# Antibody Fv designs against Brachionus dihydrofolate reductase

Target, dihydrofolate reductase from Brachionus: MSDVKLNAIAAMCDQNKGIGIKNQLPWSISEDAEYFLKVVKTTANKSKINAVIIGTNTWKSIPVQERPISPCLNVIISSKETNESLEYSQSADPKKILISRSINEAMIIIREKYSNTVESIYAIGGTRIYKEAMDSKFFNRFYLTRIFGSFNCDTFIEPKNFLDGFKKVDTSNLEKEEKMFNVTLNMLKSDPITGVSYIFEVYEKI

Starting Fv, numbered sequentially along each chain: VH: EVQLVQSGAEVKKPGASVKVSCKASGYEFDLYFTYWVRQAPGQGLEWIGEIDPSDGKTNFNEKFKSRATLTVDTSTSTAYLELSSLRSEDTAVYYCARYFREYYWGQGTLVTVSS VL: DIQMTQSPSSLSASVGDRVTITCKASQNIGNFLAWFQQKPGKAPKGLIYSTFILQSGVPSRFSGSGSGTDFTLTISSLQPEDFATYYCQQHYSYPSTFGQGTKVEIK

The predicted pose of the binder on its target:
């Protein structure tokens, strides 16, 4: 009955497939930060919310007052964390926080218990979560910001040839996303302050 | 370009209330927390609280919780701070800020409370 | 509440000098520390977030380092426009708190 699918969203250094350094982004690009918020927070049906799938290191990289990412259902993938061990905002609705041992378990719970509540699901990192998401039978699309230049990174999307199993979605098939997120996809952009070039792209499995 | 433009200076008597506005432009207002911070003359910065425009939820510094109200009008992309039961020690410049990773600040609003 | 203590309270330096300002938290705050610059009569300006990430438009002579309780802002070659007061801020837990400020004066 539910056909809610798993997506991923990441910003990545195109050269080395890097996504982080010291649990933070290696860059600061305002339009990419806004794009992340638009994708994870925007729903077509305003009575629904999105869900985000988060590893523990990524959870800890978010300031405590921003946990959970509102209004989303936040699903933390961990075999060790409990509701008592997680730190999050004192104003948070604890019903917006789930702990799951795996992405497969999380997808089953969401499709069974949250099918009327959750519209879209986004894996938001880190390396282990992206790999598990891409290997999932529920996986749909990878929303990928390709950032050009050299960046020192200690965290990567793996394997570095992961895109060999994907095709870029043509702009003609992204009209809904462009309108919904109020962005232009598949177009080279430059940050006006830093001059860093980047492209918002969407990928599907071949 | 991210901009936050605040309302003009206010002079108030003790016991009154003040309402400071913060109009945002150059970004999608509903996506970001709006923070409020104040700075008394010659003093450092003091965090008052925050509001999430998407659902109106707030967090306050306990010092202000009983007297401060934070609201938003998403149709005009405007955040408001109302501070009631004003005292002379509430004399300060009041700032709004947009926060997500990077900080962008309003120009400040001087509120003077004089007997 | 988490106390943020800056050192020094003020300093004087010449153009071209390397300037170091420290910020100490009363408890471990991970990486959740930001640095701000404020000139007289102006709003604060964001410099660095998450301890070491340079905000867009901030000159590369600014850098941040540290973790846990001890943090440093460095200006590698002081410029005339860097005359200002600098604040650190933690976003680890409520309420968010600021250091008392460090005034940098240029001779």
């Amino acid at each position: 009955m539910s056909d809610v699918k798993l997506n991923a969203i990441a910003a990545m250094c195109d050269q080395n497939k890097g996504i982080g350094i010291k649990n933070q982004l290696p860059w600061s690009i305002s339009e990419d930060a806004e794009y992340f918020l638009k994708v994870v927070k925007t729903t077509a049906n305003k009575s629904k919310i999105n869900a985000v799938i988060i590893g523990t290191n990524t959870w800890k990289s978010i300031p405590v007052q921003e946990r959970p990412i509102s209004p989303c259902l936040n699903v933390i993938i961990s075999s060790k964390e409990t509701n008592e061990s997680l730190e999050y905002s004192q104003s948070a609705d604890p019903k917006k926080i789930l702990i799951s041992r795996s992405i497969n378990e999380a997808m089953i719970i969401i499709r069974e218990k949250y099918s009327n509540t959750v519209e879209s699901i986004y894996a938001i990192g880190g390396t282990r979560i992206y790999k598990e998401a891409m290997d999932s039978k529920f996986f749909n699309r990878f929303y990928l910001t390709r950032i050009f230049g050299s960046f020192n990174c200690d965290t990567f999307i793996e394997p570095k040839n992961f895109l060999d199993g994907f095709k870029k979605v043509d702009t003609s098939n992204l009209e809904k996303e462009e309108k919904m997120f109020n962005v232009t996809l598949n177009m080279l952009k430059s940050d006006p302050i830093t001059g860093v070039s980047y492209i918002f792209e969407v990928y599907e499995k071949i | 370009e991210v901009q936050l433009v605040q309302s003009g200076a206010e002079v108030k008597k003790p016991g009154a209330s003040v309402k400071v506005s913060c109009k945002a432009s150059g970004y999608e207002f509903d996506l970001y927390f709006t923070y409020w911070v104040r700075q008394a003359p010659g003093q450092g910065l003091e965090w008052i609280g925050e509001i999430d425009p998407s659902d109106g939820k707030t967090n306050f510094n306990e010092k202000f919780k009983s007297r401060a109200t934070l609201t938003v009008d998403t149709s005009t992309s405007t955040a408001y701070l109302e501070l009631s039961s004003l005292r002379s020690e509430d004399t300060a410049v009041y700032y709004c800020a947009r926060y997500f990773r990077e900080y962008y600040w309003g120009q400040g609003t001087l509120v003077t409370v004089s007997s | 509440d988490i106390q943020m203590t800056q050192s020094p309270s003020s300093l004087s330096a010449s153009v071209g000098d390397r300037v170091t300002i420290t910020c100490k938290a009363s408890q471990n705050i991970g990486n959740f520390l930001a640095w701000f610059q404020q000139k007289p009569g102006k709003a604060p300006k964001g410099l660095i977030y998450s301890t070491f990430i340079l905000q867009s438009g901030v000159p590369s002579r600014f850098s941040g380092s540290g973790s846990g309780t001890d943090f440093t802002l460095t200006i590698s070659s002081l410029q005339p426009e860097d005359f200002a007061t600098y604040y650190c801020q933690q976003h680890y837990s409520y309420p968010s708190t600021f250091g008392q400020g460090t005034k940098v004066e240029i001779k």

All structures, and all judgements of whether a swap strengthens, weakens or preserves binding, are computed rather than measured.

## Design 1: heavy-chain Y32Q, Y35E and N59H

Engineered into the starting Fv, the first incumbent, heavy-chain Y32Q, Y35E and N59H greatly loosen predicted binding. In the incumbent, Tyr32 (CDR-H1) hydrogen-bonds to target Glu34 and rests against Glu34 and Leu37. Tyr35 (CDR-H1) and Asn59 (CDR-H2) hydrogen-bond to target Gln65 and Ser91, respectively. The variant has no reliable pose, and no single swap can be blamed.

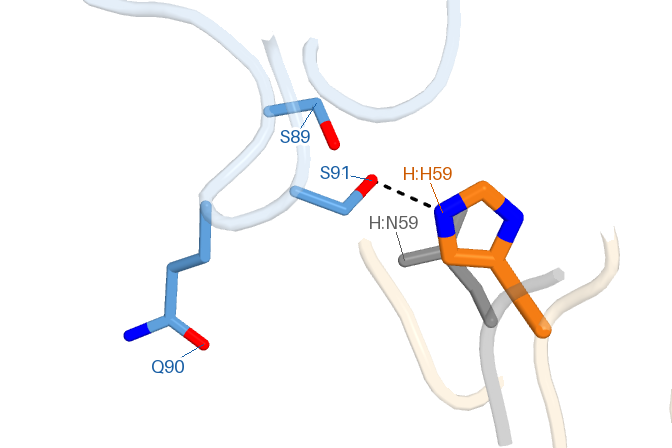
Heavy-chain N59H with target Ser89, Gln90 and Ser91; close-ups show old side chains in gray, new ones in orange and target residues in blue. Only one of the repeated predictions is pictured each time, with dashes for its possible hydrogen bonds; the text counts only contacts that most of the models share.

## Design 2: heavy-chain P53V

With heavy-chain P53V, the target is predicted to find the Fv a much tighter partner. Neither proline nor valine at this CDR-H2 position makes steady contact. However, neighboring Ser54 gains hydrogen bonds to target Lys41 and the Ser70 backbone, and heavy-chain Glu28 gains a backbone hydrogen bond to target Glu34, while heavy-chain Asp52 loses its bond to Ser70. Removing proline's backbone constraint may let the loop settle better. This design becomes the incumbent.

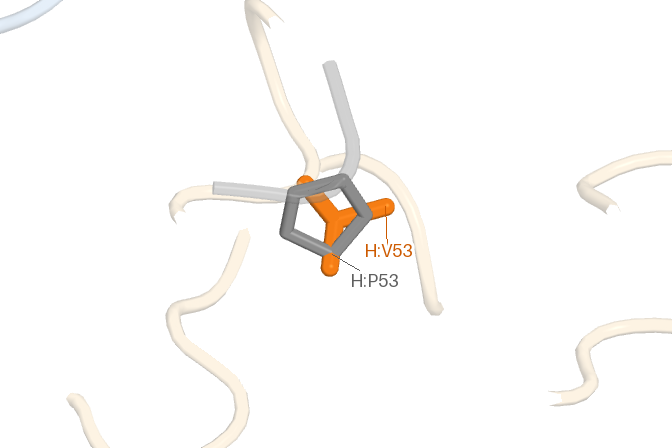
Heavy-chain P53V, with no target residue near enough to draw.

## Design 3: heavy-chain Y27R

For the heavy-chain Y27R variant, modelled binding strength shrinks sharply. Tyr27 in CDR-H1 only grazes target Glu34, and although arginine could in principle pair with that carboxylate, no dependable pose emerges. The contacts do not explain the loss; the ring may support the loop's shape.

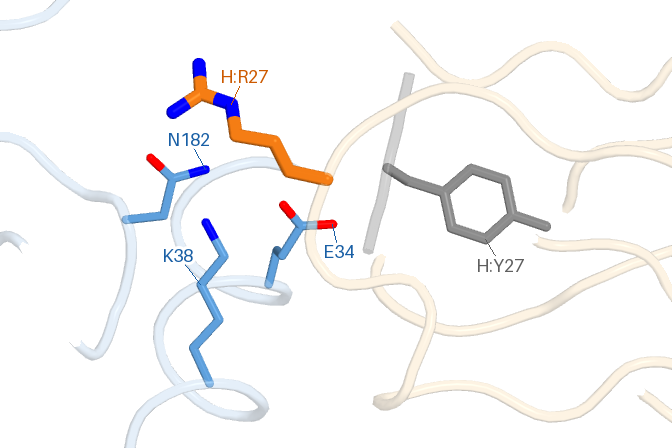
Heavy-chain Y27R, laid onto the incumbent's pose, with target Glu34, Lys38 and Asn182.

## Design 4: heavy-chain S54Y

Predicted affinity after heavy-chain S54Y stands far below the incumbent's. Tyrosine trades serine's hydrogen bonds to target Lys41 and the Ser70 backbone for packing against Pro71. Heavy-chain Asp52 regains its bond to Ser70, but heavy-chain Phe33 and Tyr99 lose, respectively, packing and a hydrogen bond with target Glu66. A small hydroxyl side chain appears to fit this polar spot better than a bulky ring.

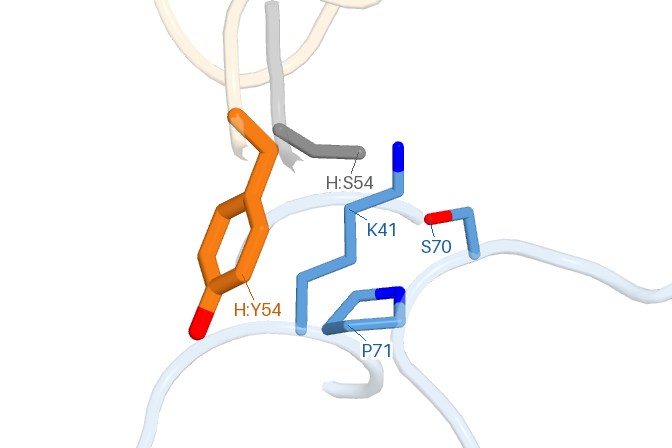
Heavy-chain S54Y with target Lys41, Ser70 and Pro71.

## Design 5: heavy-chain F100P, light-chain Y92R and Y94T

Introduced together, heavy-chain F100P and light-chain Y92R and Y94T greatly weaken computed binding. The incumbent's Phe100 (CDR-H3) covers a hydrophobic helical patch of target Ala33, Phe36 and Leu37. In CDR-L3, Tyr92 lies against target Val64 and hydrogen-bonds to Glu87, while Tyr94 engages the side chain and backbone of Gln65. Removing all these rings leaves no credible pose, with individual effects unresolved.

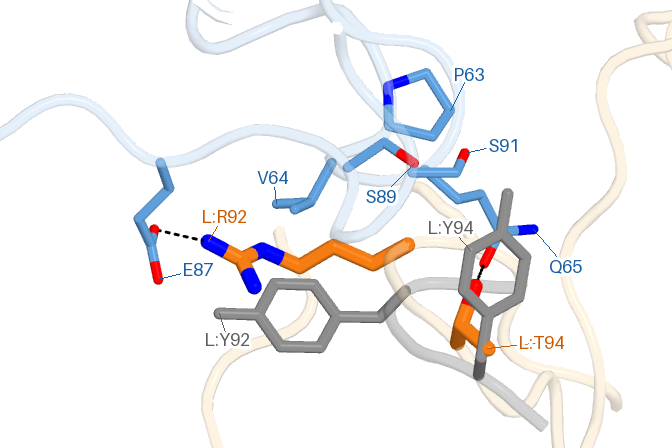
Light-chain Y92R and Y94T with target Pro63, Val64, Gln65, Glu87, Ser89 and Ser91.

## Design 6: heavy-chain E28R, S54E and F100P

If the Fv carries heavy-chain E28R, S54E and F100P, the target is expected to find it a far looser partner. The pose changes, giving up the contacts of Glu28 with target Glu34 and Lys38, of Ser54 with Lys41 and Ser70, and of Phe100 with the hydrophobic patch. Arg28 now brushes target Gln90 and Ser91, and Pro100 meets Pro94 and Lys95. Glu54 forms a salt bridge with Lys95 but sits near the like-charged Asp93. These new contacts apparently cannot replace the original interface.

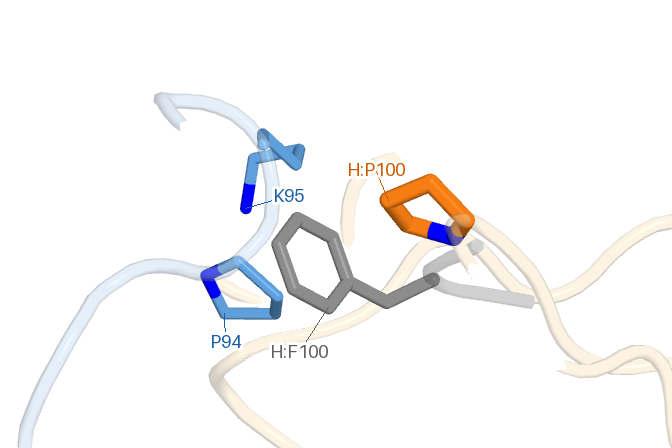
Heavy-chain F100P with target Pro94 and Lys95, the incumbent laid onto the variant's pose.

## Design 7: heavy-chain Y32I, light-chain H91L and Y92T

For the variant with heavy-chain Y32I and light-chain H91L and Y92T, predicted binding strength falls steeply. The swaps remove the rings that meet target Glu34 and Leu37 (Tyr32), Pro63 (His91, CDR-L3), and Val64 and Glu87 (Tyr92). No trustworthy pose results. The branched replacements may cover these surfaces poorly, but their effects cannot be separated.

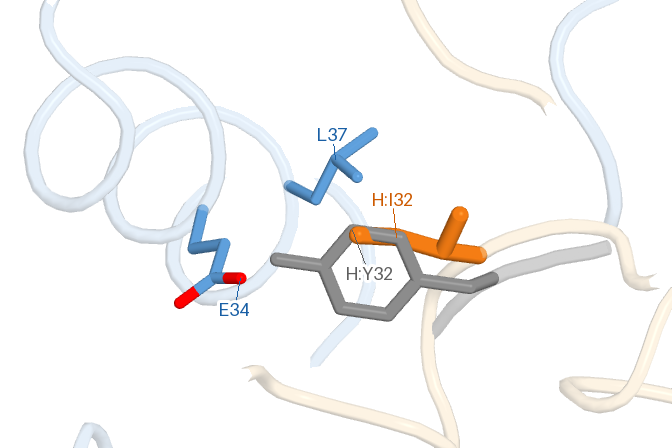
Heavy-chain Y32I with target Glu34 and Leu37.

## Design 8: heavy-chain Y32F

Computed affinity after heavy-chain Y32F stands about level with the incumbent's. Phenylalanine keeps the packing against target Glu34 and Leu37 without the hydrogen bond to Glu34, suggesting that the ring matters more than its hydroxyl. Heavy-chain Asp55 also loses packing with target Ser70, and light-chain Ser56 its bond to the target Ser28 backbone. The incumbent keeps Tyr32.

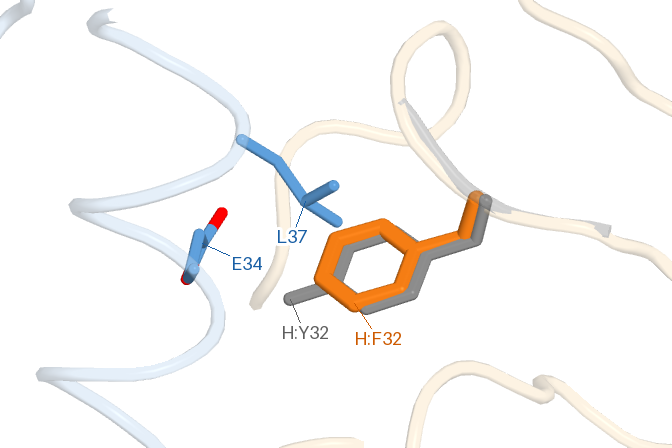
Heavy-chain Y32F with target Glu34 and Leu37.

## Design 9: light-chain N31I

Engineered into the incumbent, light-chain N31I tightens predicted binding. Asn31 in CDR-L1 only skims target Lys22 and Gln24, whereas isoleucine packs against Gln24. A nonpolar side chain plausibly covers the glutamine's methylene groups better, outweighing the lost bond from light-chain Ser56 to the target Ser28 backbone. The swap is carried forward.

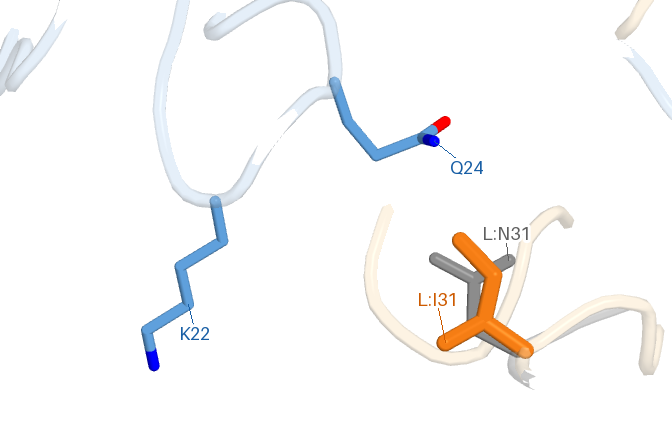
Light-chain N31I with target Lys22 and Gln24.

## Design 10: heavy-chain E28R and R101G, light-chain Y92R

Given heavy-chain E28R and R101G and light-chain Y92R, the Fv is modelled as a much looser partner, with no reliable pose. E28R reverses a CDR-H1 charge beside target Glu34 and Lys38, R101G removes a CDR-H3 side chain that lightly touches target Leu25, Ala33 and Phe36, and Y92R replaces the ring beside target Val64 and Glu87. This design alone cannot say which matters.

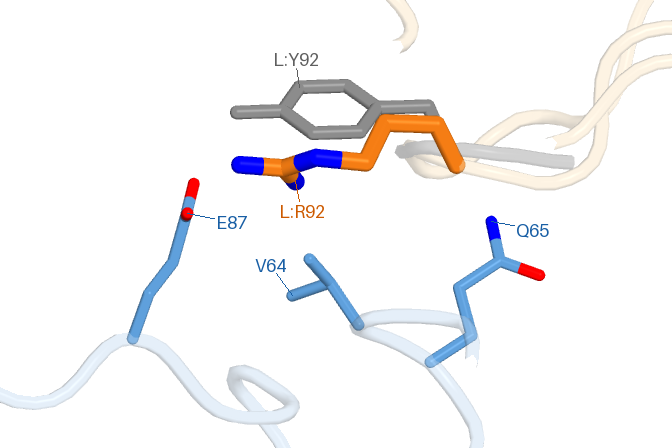
Light-chain Y92R, laid onto the incumbent's pose, with target Val64, Gln65 and Glu87.

## Design 11: heavy-chain T34I, light-chain S50H and Y92R

For the variant with heavy-chain T34I and light-chain S50H and Y92R, predicted binding strength grows. Heavy-chain position 34 (CDR-H1) makes no steady contact before or after. His50 (CDR-L2) preserves serine's hydrogen bond and packing with target Gln24 and also reaches Pro63. Arg92 still packs against target Val64 and replaces tyrosine's hydrogen bond to Glu87 with a salt bridge. No swap can be credited alone, but Arg92 is evidently tolerated, so its companions probably drove the losses in Designs 5 and 10. All three swaps enter the incumbent.

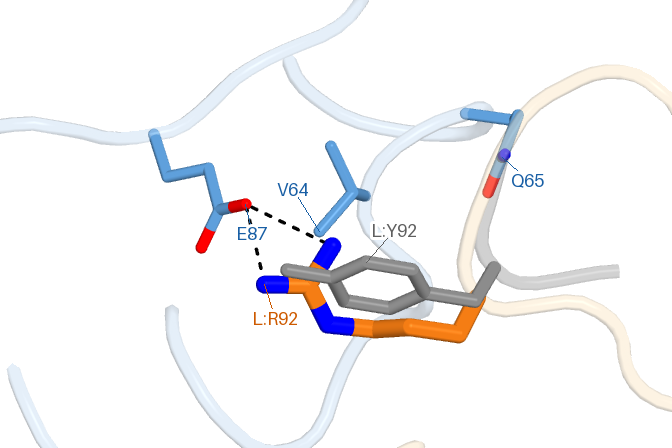
Light-chain Y92R with target Val64, Gln65 and Glu87.

## Design 12: heavy-chain S54Y, light-chain F32V and S93Y

Expected affinity after heavy-chain S54Y and light-chain F32V and S93Y stands far below the incumbent's. Tyr54 again exchanges serine's hydrogen bonds for contact with target Pro71. In CDR-L1, Phe32 spans target Ser61, Ile62 and Pro63, but valine reaches only Pro63. Tyr93 (CDR-L3), like serine, merely grazes target Gln65. Light-chain His91 shifts from Pro63 to Gln65, and heavy-chain Tyr32 loses its bond to target Glu34. Because S54Y is damaging alone, the cost of the other swaps is uncertain.

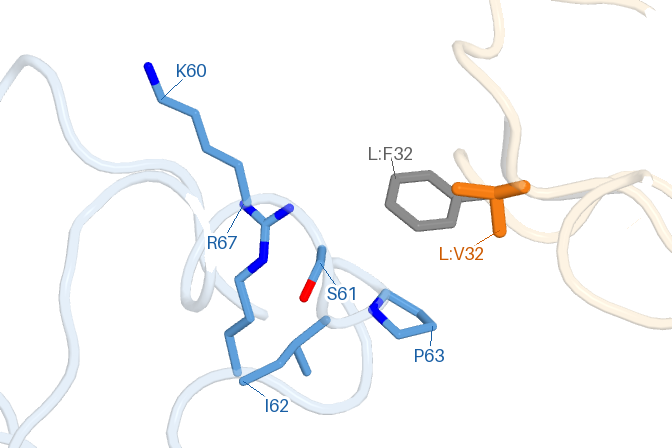
Light-chain F32V with target Lys60, Ser61, Ile62, Pro63 and Arg67.

## Design 13: heavy-chain Y32W

Placed in the incumbent, heavy-chain Y32W loosens modelled binding. Tryptophan packs against target Glu34 and Leu37 without hydrogen-bonding to Glu34, as did the tolerated phenylalanine. Here, however, heavy-chain Glu28 also loses its packing with Glu34 and its hydrogen bond to target Asn182, suggesting that the larger indole crowds the site.

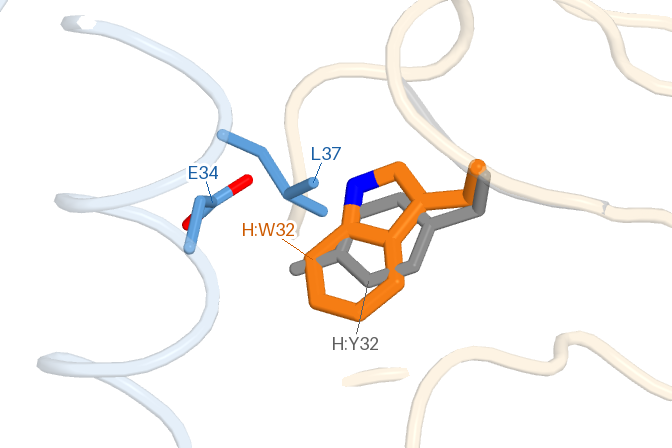
Heavy-chain Y32W with target Glu34 and Leu37.

## Design 14: heavy-chain R101G

With heavy-chain R101G alone, the target is predicted to find the Fv a far looser partner. The pose changes, leaving Gly101 in faint contact with target Ile108, Ile109 and Glu112. Arginine's light contacts with Leu25, Ala33 and Phe36 hardly explain this; glycine may make CDR-H3 too flexible. This swap could also account for Design 10.

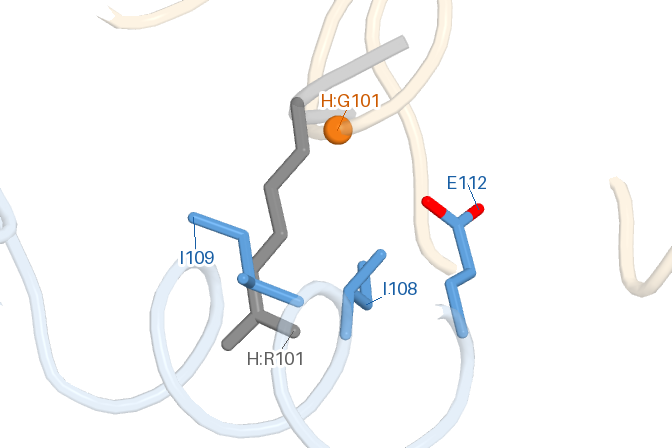
Heavy-chain R101G with target Ile108, Ile109 and Glu112, the incumbent laid onto the variant's pose.

## Design 15: heavy-chain F100T, light-chain L54I and Y94V

For the variant with heavy-chain F100T and light-chain L54I and Y94V, computed binding strength drops sharply, and no credible pose remains. Leu54 (CDR-L2) only brushes target Ser28. The likelier causes are the rings removed from Phe100, over target Ala33, Phe36 and Leu37, and from Tyr94, against Gln65 and Gln90, though neither swap is tested alone.

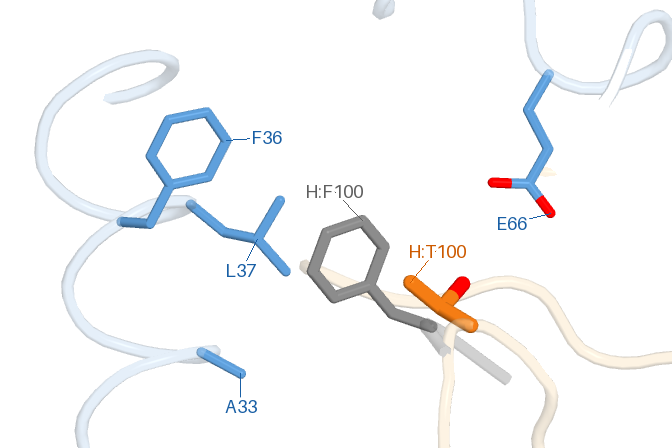
Heavy-chain F100T with target Ala33, Phe36, Leu37 and Glu66.

## Final design and target preferences

Design 11 is the best overall, with a confidently modelled interface and far stronger predicted binding than the starting Fv. It carries heavy-chain T34I and P53V and light-chain N31I, S50H and Y92R.

Final sequence: VH: EVQLVQSGAEVKKPGASVKVSCKASGYEFDLYFIYWVRQAPGQGLEWIGEIDVSDGKTNFNEKFKSRATLTVDTSTSTAYLELSSLRSEDTAVYYCARYFREYYWGQGTLVTVSS VL: DIQMTQSPSSLSASVGDRVTITCKASQNIGIFLAWFQQKPGKAPKGLIYHTFILQSGVPSRFSGSGSGTDFTLTISSLQPEDFATYYCQQHRSYPSTFGQGTKVEIK

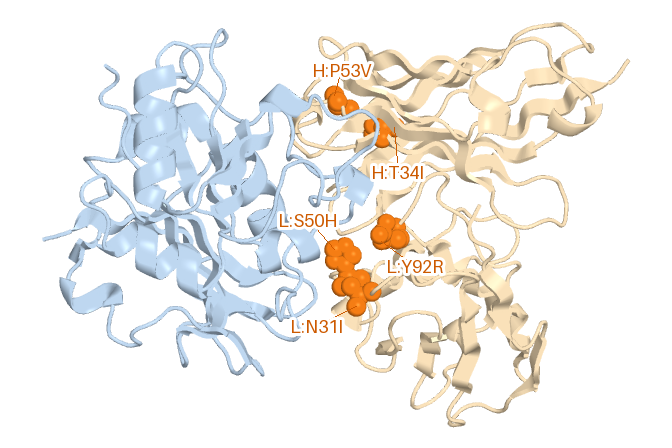
The final complex, with the target pale blue, the Fv pale orange and side chains that differ from the start as orange spheres.

On the target helix spanning Ala33 to Leu37, the predictions favor a tyrosine or phenylalanine at heavy-chain 32 and retention of heavy-chain Phe100, although the latter is only changed in combinations. They favor small, polar heavy-chain Ser54 at target Lys41 and Ser70, with valine rather than proline before it. Heavy-chain Tyr99, Glu102 and Tyr104, never varied, supply hydrogen bonds to target Glu66, Ser28 and Ser30.

In the light chain, the predictions favor nonpolar Ile31 against target Gln24 and, as part of a combined change, His50 between Gln24 and Pro63 and cationic Arg92 beside Glu87. Light-chain Phe32, His91 and Tyr94 provide ring packing around target Pro63 and Gln65.

The predictions disfavor tryptophan at heavy-chain 32, tyrosine at heavy-chain 54 and removing several interface rings at once. They also disfavor heavy-chain Y27R and R101G, which replace residues that make little contact but may hold their loops in shape.